# An antibody Fv against acylphosphatase, side chain by side chain

Let us begin with a tryptophan. It sat on a strand of our target, acylphosphatase, in a site that also took in part of a helix and a long, charged loop near the end of the chain. The binder was an antibody Fv, and we will follow a ranked series of its mutants. All the structures and binding effects described here were computed, and none was measured.

The target: MPRLHLRIRGHVQGVFFRVSAVEQALDLRLTGWVRNRNDGSIEIVAEGPEDSLAALRAWCEHGPPGADVQGIEESEDAPTGKFEDFTVRSNV

The starting Fv: VH: QVQLVQSGAEVKKPGASVKVSCKASGYTFIYLRFHWVRQAPGQGLEWMGRILIVLNIIKYAPRLQDRVTMTRDTSTSTVYMELSSLRSEDTAVYYCARENLIAPDELYWGQGTTVTVSS VL: DVVMTQSPLSLPVTLGQPASISCKSSQSVLDRDDYQELNWFQQRPGQSPRRLIYEGSYRDSGVPDRFSGSGSGTDFTLKISRVEAEDVGVYYCMQTFEAPHTFGQGTRLEIK

Computed backbone of the complex, before any changes:
């Protein structure tokens, strides 16, 4: 199963993006994490089935109410297999 | 406000089982992950396992996995740890601890439950 | 299992002076995303443990800023910039990189 790495730009912090991403990922049975970055972006790493990852990616195009997503950088990588759930991590 | 309240002290004989409860109050129970940690008298801390509430995913310490069972009851916001085939070396204080998937800076501990195994 | 080794095991400190506790892991606890799977706990006499530091260097909610964590990979340090009487207790590091999660042996901090 692949690993998806997203960097989400726009007005995306302070709008419950991280909480909503956890809810979406758990519903999709994805593992990984979400955090704020000091440049104003949101960073997500997710591992799981390709169709679940695609669904998460699609949700990130608009995010929660109040978000204004202006761009998404994405890459795929080999999974670690080490995540057991989906959590908020400390901001960087 | 989250409080963790554990069941009271227990005295057991070798070969018996003990079931310790840990009741969380307040916040949304399903976003919680619970750990069980024990401490024998005068000793350090030993991790026993953890349970992710929302998915009911459990990981046990390999040394204990054939004797320990962890369960949840979402209707009462309570987690349980049951340890079977008790030995004198299982005498310890048993702690539950909970963390929140969406708040990495929060970890709360129960008050501890003393389990004494003696003949 | 990942073995966590603390030093010193006993740490007498003069009130108001700094204290430093070392923790070394038998393998790196840094994941691919620079996440340090390392926590620090304090256990005051007769009390439950309390987490001080998570992710190697972040203070838990409500922890005074005189506590700081540093280090990476296999070598970690907990520092107390100015020891107070309430800091007496046993300090543990713990890794969560792999199961079983494991603690160090503990460092007993005492006021001399």
């Amino acid at each position: 199963m692949p690993r998806l790495h997203l960097r989400i730009r726009g007005h995306v912090q302070g709008v419950f993006f991280r909480v909503s991403a956890v809810e979406q990922a758990l519903d999709l049975r994805l593992t990984g994490w979400v955090r704020n970055r000091n440049d104003g972006s949101i960073e997500i790493v997710a591992e799981g089935p390709e169709d679940s990852l695609a669904a998460l990616r699609a949700w990130c195009e608009h995010g929660p109410p109040g978000a204004d997503v202006q761009g998404i950088e994405e890459s795929e990588d080999a999974p670690t297999g080490k995540f057991e759930d989906f959590t908020v991590r400390s901001n960087v | 406000q989250v409080q963790l309240v554990q069941s009271g002290a227990e005295v057991k004989k070798p070969g018996a089982s003990v079931k310790v409860s840990c009741k969380a109050s307040g916040y949304t129970f399903i976003y919680l992950r619970f750990h069980w940690v024990r401490q024998a008298p005068g000793q350090g801390l030993e991790w026993m396992g953890r349970i992710l509430i929302v998915l009911n995913i459990i990981k046990y310490a390999p040394r204990l996995q054939d004797r320990v069972t962890m369960t949840r009851d979402t209707s009462t916001s309570t987690v349980y740890m049951e340890l079977s085939s008790l030995r004198s070396e299982d005498t310890a204080v048993y702690y539950c601890a909970r963390e929140n998937l969406i708040a990495p800076d929060e970890l709360y501990w129960g008050q501890g439950t003393t389990v004494t195994v003696s003949s | 299992d990942v073995v966590m080794t603390q030093s010193p095991l006993s740490l007498p400190v003069t009130l108001g002076q700094p204290a430093s506790i070392s923790c070394k892991s038998s393998q790196s606890v840094l994941d691919r995303d620079d996440y340090q799977e390392l926590n620090w706990f304090q256990q005051r006499p007769g009390q439950s443990p309390r987490r001080l530091i998570y992710e190697g260097s972040y203070r838990d909610s409500g922890v005074p800023d005189r506590f700081s964590g540093s280090g990476s990979g296999t070598d970690f340090t907990l520092k107390i910039s100015r020891v107070e009487a309430e800091d007496v207790g046993v300090y543990y590091c713990m890794q969560t990189f792999e199961a079983p999660h494991t603690f160090g042996q503990g460092t007993r901090l005492e006021i001399k």

Antibody residues carry HC for the heavy chain or LC for the light chain, each numbered sequentially, and residues without a prefix belong to the target. Every mutant was built on, and compared with, the best design so far, which I will call the baseline.

## The light chain around Arg89 and Ser90

The first replacement was LC Tyr35Phe, in CDR-L1, where the tyrosine rested against Arg89. It was predicted to strengthen binding and became the baseline. The phenylalanine kept that contact and also reached Trp33 and Arg35. Nearby, Arg89 switched its salt bridge from LC Asp31 to LC Glu55, and LC Tyr54 lost a hydrogen bond to Ser90. Shedding the hydroxyl probably let the ring settle more snugly among the tryptophan and arginines.

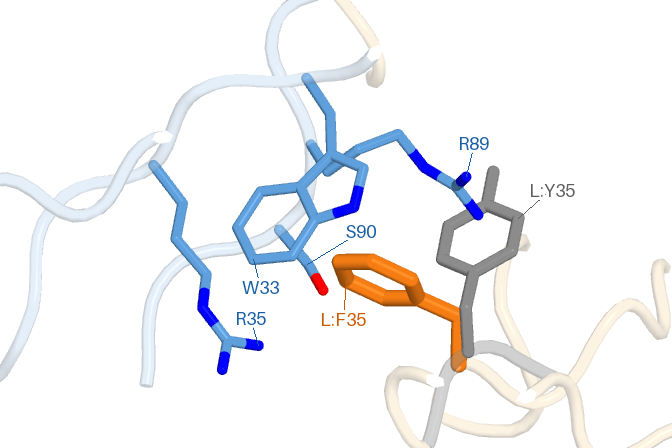
LC Tyr35Phe, with the old side chain in gray, the new one in orange, and target residues Trp33, Arg35, Arg89 and Ser90 in blue. The close-ups each come from a single predicted structure, whose polar contacts are dashed; some don't hold up in repeat predictions, and the text doesn't count them.

Next came LC Glu55Leu, in CDR-L2. Besides pairing with Arg89, the glutamate hydrogen-bonded to the side chain and backbone of Ser90. This mutant came out far behind in the prediction. Leucine only grazed Arg89, and although LC Asp31 regained its salt bridge, that apparently could not repay the lost polar bonds.

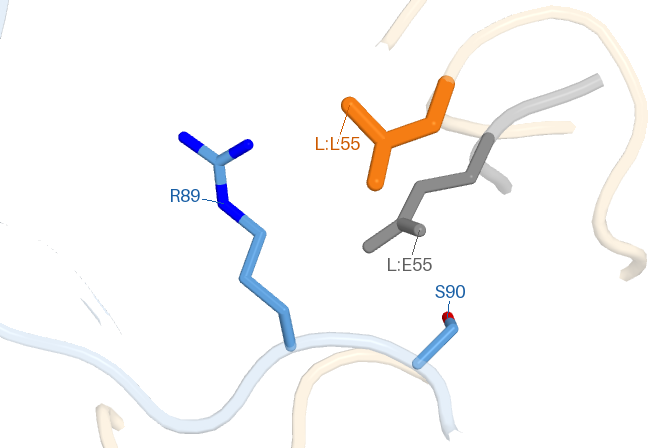
LC Glu55Leu beside the target's Arg89 and Ser90.

## The heavy chain along the acidic loop

In CDR-H3, HC Leu101Asp replaced a leucine that lay against Asp85 and Thr87 and shared a backbone hydrogen bond with Val88. Predicted binding hardly moved, so the baseline stood. The aspartate brought a like charge near Asp85 but preserved the Thr87 contact and the hydrogen bond, suggesting that the backbone mattered more here than the side chain.

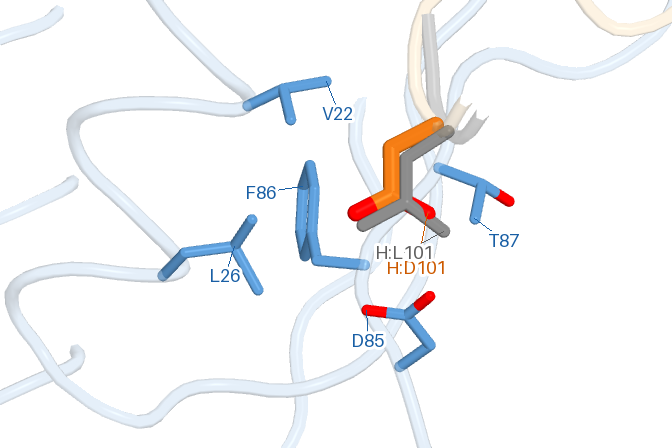
HC Leu101Asp with the target's Val22, Leu26, Asp85, Phe86 and Thr87.

HC Leu52His and HC Pro104Glu came together. The leucine, in CDR-H2, touched Asp85, while the proline, in CDR-H3, touched Val88 and Arg89. The pair was predicted to bind worse and was dropped. Histidine stayed against Asp85, and glutamate traded Val88 for a salt bridge to Arg89 and a hydrogen bond to the Ser90 backbone. Those attractive bonds were evidently not enough, though this mutant alone could not assign the blame.

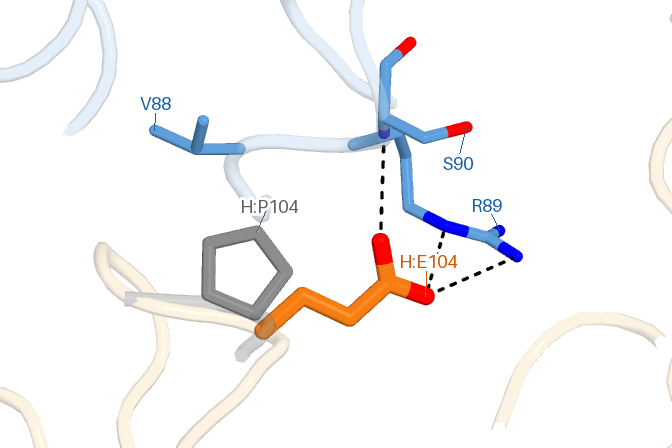
HC Pro104Glu near the target's Val88, Arg89 and Ser90.

HC Leu52Ile changed only the leucine beside Asp85. The predicted effect was positive, and isoleucine joined the baseline. It touched Glu84 as well as Asp85, and HC Leu55 also met Asp85, although HC Ile102 lost Val88. Branching closer to the backbone may have fitted this stretch of loop better.

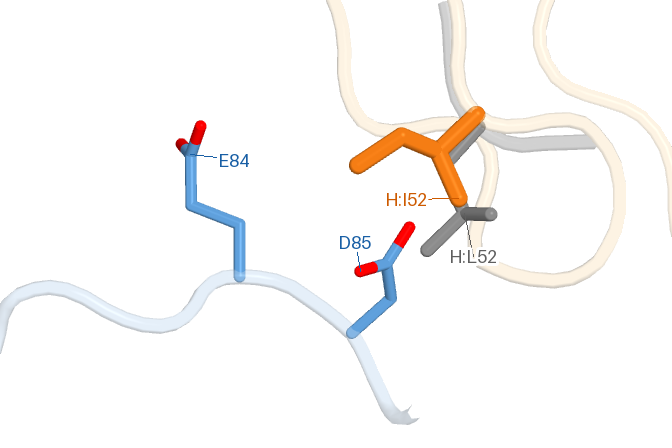
HC Leu52Ile beside the target's Glu84 and Asp85.

## Between the helix and the loop

HC Tyr31Lys, in CDR-H1, replaced a ring that in this baseline leaned on Leu26 of the helix. The mutant came out level in the prediction and was not kept. Lysine formed a salt bridge with Glu23, perhaps an even trade for the hydrophobic contact.

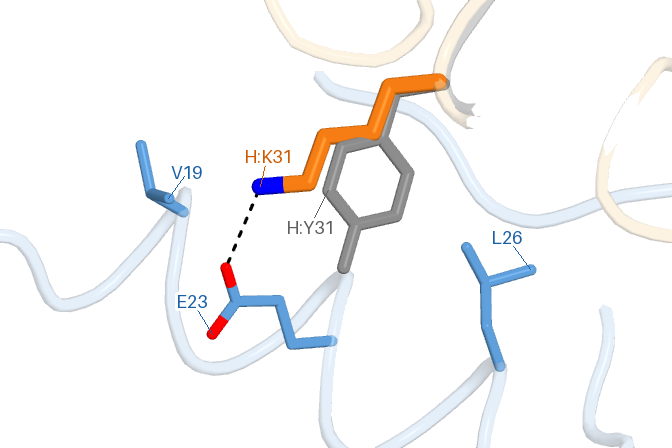
HC Tyr31Lys with the target's Val19, Glu23 and Leu26.

Over in CDR-L1, LC Arg32Ile replaced an arginine lying against Thr80. By the model, binding was about as likely as before, and arginine stayed. Isoleucine touched Thr80 too, so that contact seemed to need no charge.

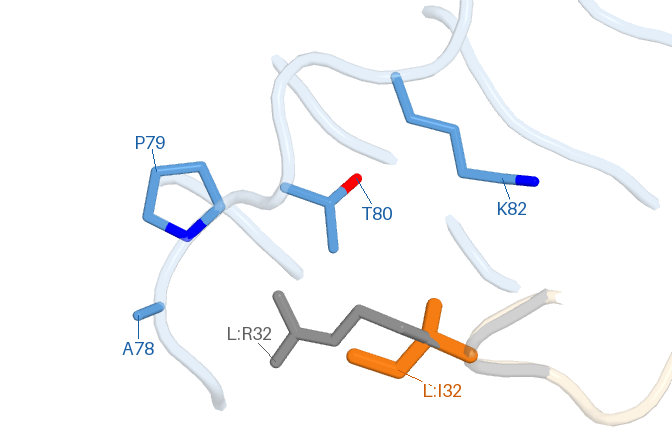
LC Arg32Ile with the target's Ala78, Pro79, Thr80 and Lys82.

HC Ile52His returned to the isoleucine against Glu84 and Asp85. It was predicted to weaken binding sharply. Histidine held only Asp85, while HC Leu55 shifted from Asp85 to Leu26 and HC Pro104 lost Arg89. A flat, polar ring probably suited this spot poorly, which would also fit the earlier double mutant containing it.

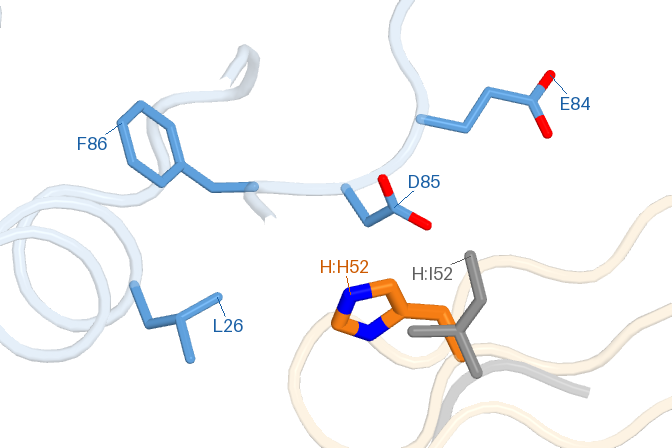
HC Ile52His with the target's Leu26, Glu84, Asp85 and Phe86.

HC Tyr31Gly removed the ring beside Leu26 altogether. The predicted effect was neutral, leaving the baseline unchanged. Glycine made no lasting contact, though elsewhere HC Ile102 regained Val88 and LC Arg32 paired with Asp77. Taken with the lysine mutant, this suggested that little depended on HC Tyr31.

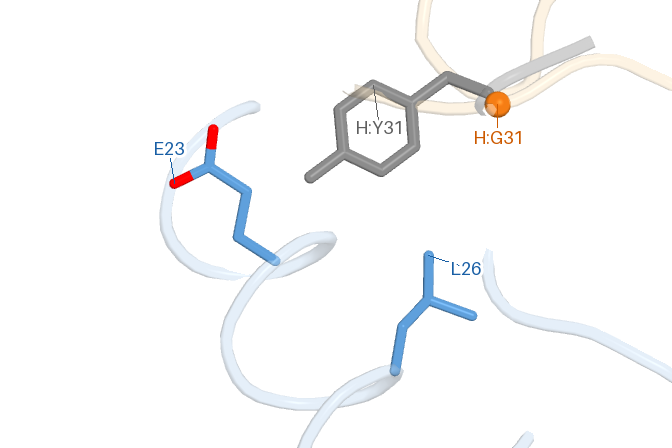
HC Tyr31Gly near the target's Glu23 and Leu26.

## The Trp33 patch and the heavy-chain loops

HC Val54Leu was combined with LC Asp33Leu. The valine, in CDR-H2, touched Leu26. The aspartate, in CDR-L1, formed a salt bridge with Arg3 and lay against Trp33, to which it was hydrogen-bonded. By the model, this mutant was far less likely to bind. HC Leu54 still met Leu26, and LC Leu33 met Trp33 and Val45, but the aspartate's polar bonds were gone. Their loss was the likelier cause, although neither replacement was tried alone.

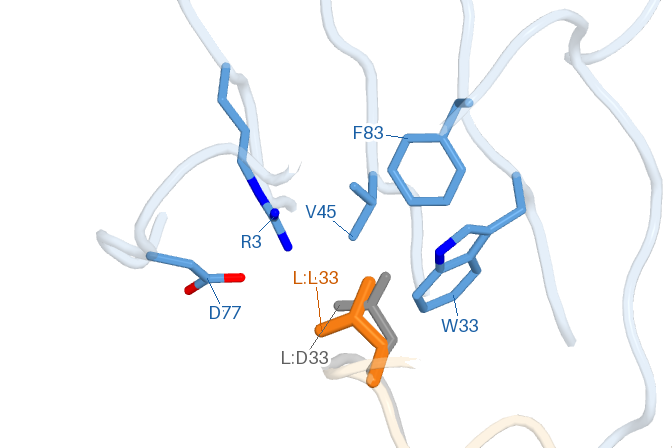
LC Asp33Leu among the target's Arg3, Trp33, Val45, Asp77 and Phe83.

Within CDR-H2, HC Leu55Asp and HC Ile57Lys replaced a leucine touching Asp85 and an isoleucine just brushing Glu84. Predicted binding was much the same, and neither was retained. The aspartate had no stable partner, while the lysine hydrogen-bonded to the Glu84 backbone, so losses and gains may have cancelled.

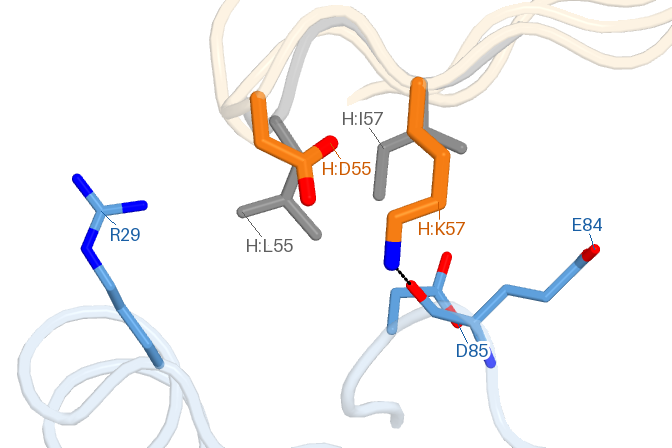
HC Leu55Asp and HC Ile57Lys with the target's Arg29, Glu84 and Asp85.

Then came HC Arg33Lys with LC Asp33Met. The arginine, in CDR-H1, was paired with Asp85, and the aspartate with Arg3 and Trp33. This mutant was predicted to bind far worse. Lysine maintained the bridge to Asp85, whereas methionine merely rested on Trp33, and LC Arg32 lost Thr80. Both mutants lacking LC Asp33 had now fallen far behind, which pointed to its polar bonds without proving the case.

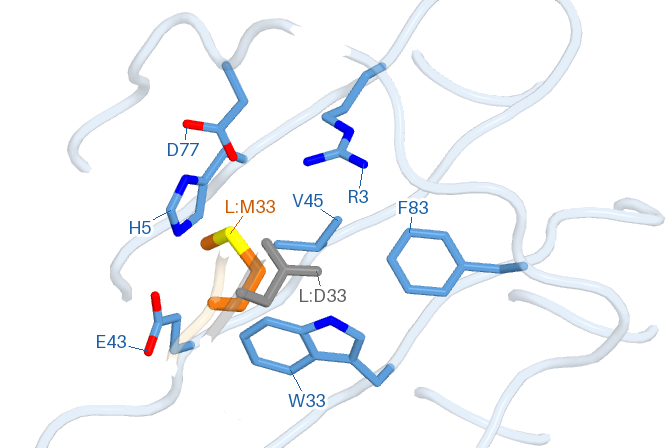
LC Asp33Met among target residues including Arg3, Trp33 and Val45.

## Around Glu84 and across to the helix

HC Thr28Gly, in CDR-H1, and LC Ala99Asp, in CDR-L3, changed residues that had no consistent contact with the target. The pair came out ahead in the prediction and became the baseline. Glycine remained out of contact, and the aspartate sat near the like-charged Glu84. HC Ile57 settled against Glu84 and HC Leu101 against Asp85, but the contacts did not clearly explain the gain.

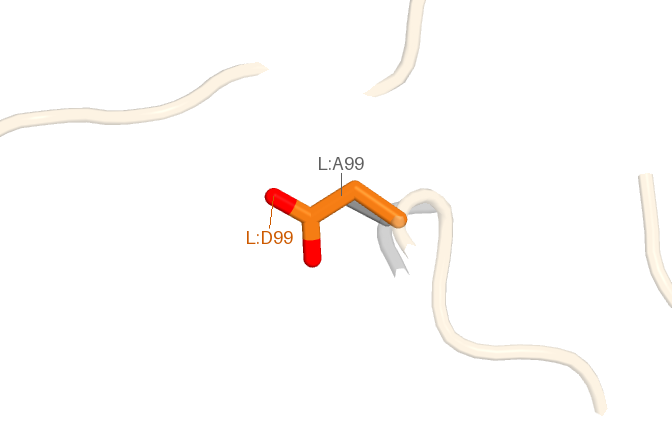
LC Ala99Asp, with no target residue close enough to be drawn.

HC Leu55Tyr put a large ring in place of the leucine beside Asp85. It was predicted to bind neither better nor worse and was set aside. Tyrosine spread across Leu26, Arg29, Glu84 and Asp85 and hydrogen-bonded to the Leu30 backbone. Losses elsewhere, including the contact of HC Ile52 with Glu84, may have offset that broader footprint.

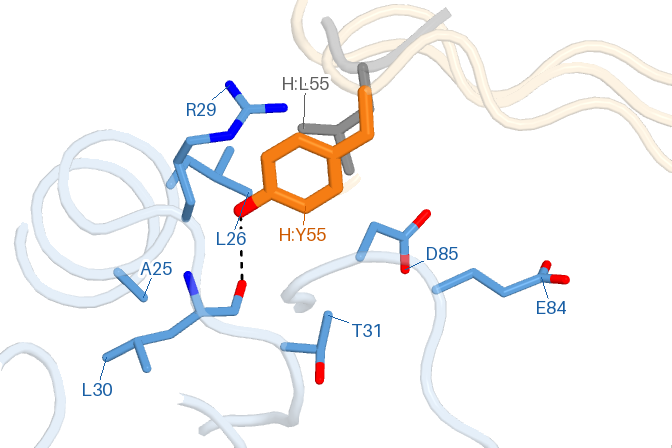
HC Leu55Tyr with target residues including Leu26, Arg29, Leu30, Glu84 and Asp85.

HC Leu55Asn replaced that same leucine, this time alongside HC Ile102Leu in CDR-H3, where isoleucine touched Val19 and Val22. Together they were predicted to strengthen binding, and both were carried forward. Asparagine hydrogen-bonded to the Glu84 backbone and the new leucine held the same valines, while HC Val54 lost Leu26. The hydrogen bond, a better fit on the helix, or both could have been responsible.

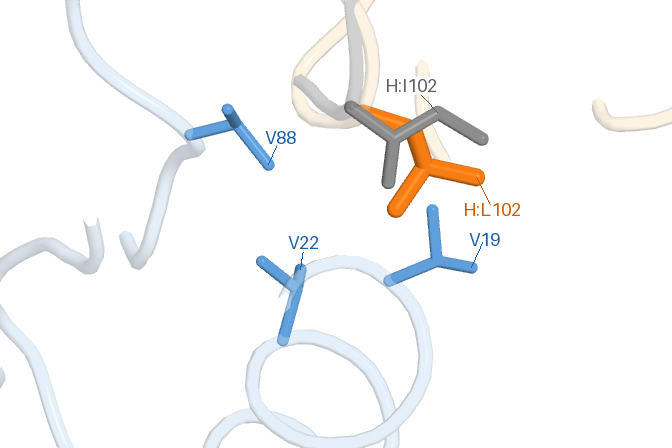
HC Ile102Leu with the target's Val19, Val22 and Val88.

HC Ile57Phe replaced the isoleucine now resting on Glu84. The prediction showed no real change, and isoleucine remained. The ring also lay against Glu84, but HC Lys59 lost its salt bridge to that residue, so the extra bulk seemed to bring no net benefit.

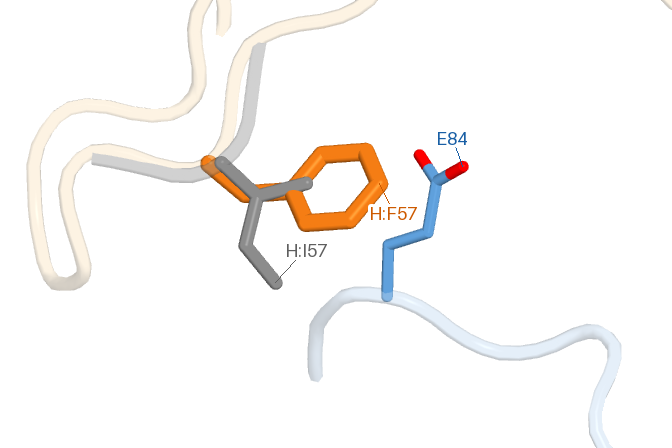
HC Ile57Phe beside the target's Glu84.

## The interface as a whole

The best design carried LC Tyr35Phe, HC Leu52Ile, HC Thr28Gly, LC Ala99Asp, HC Leu55Asn and HC Ile102Leu. It was predicted to bind far better than the start, and its interface was modelled with confidence.

Its sequence: VH: QVQLVQSGAEVKKPGASVKVSCKASGYGFIYLRFHWVRQAPGQGLEWMGRIIIVNNIIKYAPRLQDRVTMTRDTSTSTVYMELSSLRSEDTAVYYCARENLLAPDELYWGQGTTVTVSS VL: DVVMTQSPLSLPVTLGQPASISCKSSQSVLDRDDFQELNWFQQRPGQSPRRLIYEGSYRDSGVPDRFSGSGSGTDFTLKISRVEAEDVGVYYCMQTFEDPHTFGQGTRLEIK

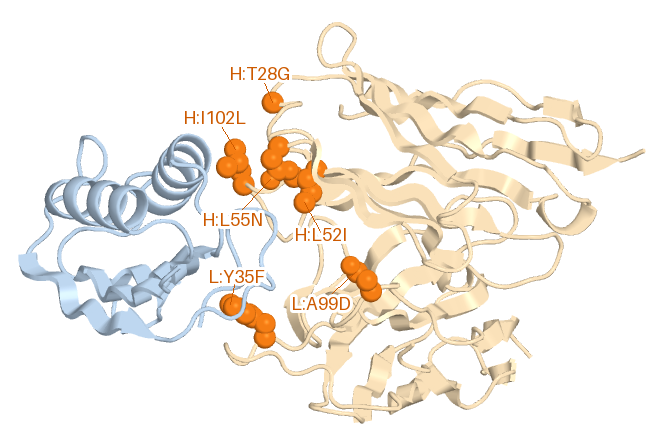
The final complex, with the target in pale blue, the binder in pale orange, and side chains that differ from the start as orange spheres.

So what did this target want? On the light chain, the predictions favored a phenylalanine at LC 35, among Trp33, Arg35 and Arg89, together with acidic side chains able to form both salt bridges and hydrogen bonds. LC Glu55 did this for Arg89 and Ser90, and, on less direct evidence, LC Asp33 mattered for Arg3 and Trp33.

On the heavy chain, they favored isoleucine at HC 52 and, as a pair, asparagine at HC 55 with leucine at HC 102. HC Arg33, HC Arg50 and HC Lys59 supplied positive charge to Glu84 and Asp85, and the backbone of HC Leu101 held Val88, though those bonds were not tested in isolation. HC 31, HC 101 and LC 32 tolerated quite different side chains.

The predictions argued against histidine at HC 52 and against hydrophobic replacements for LC Glu55 or, probably, LC Asp33. Nor did they reliably reward extra bulk or an added salt bridge. What they favored was modest changes of shape and polarity that left those acidic anchors in place.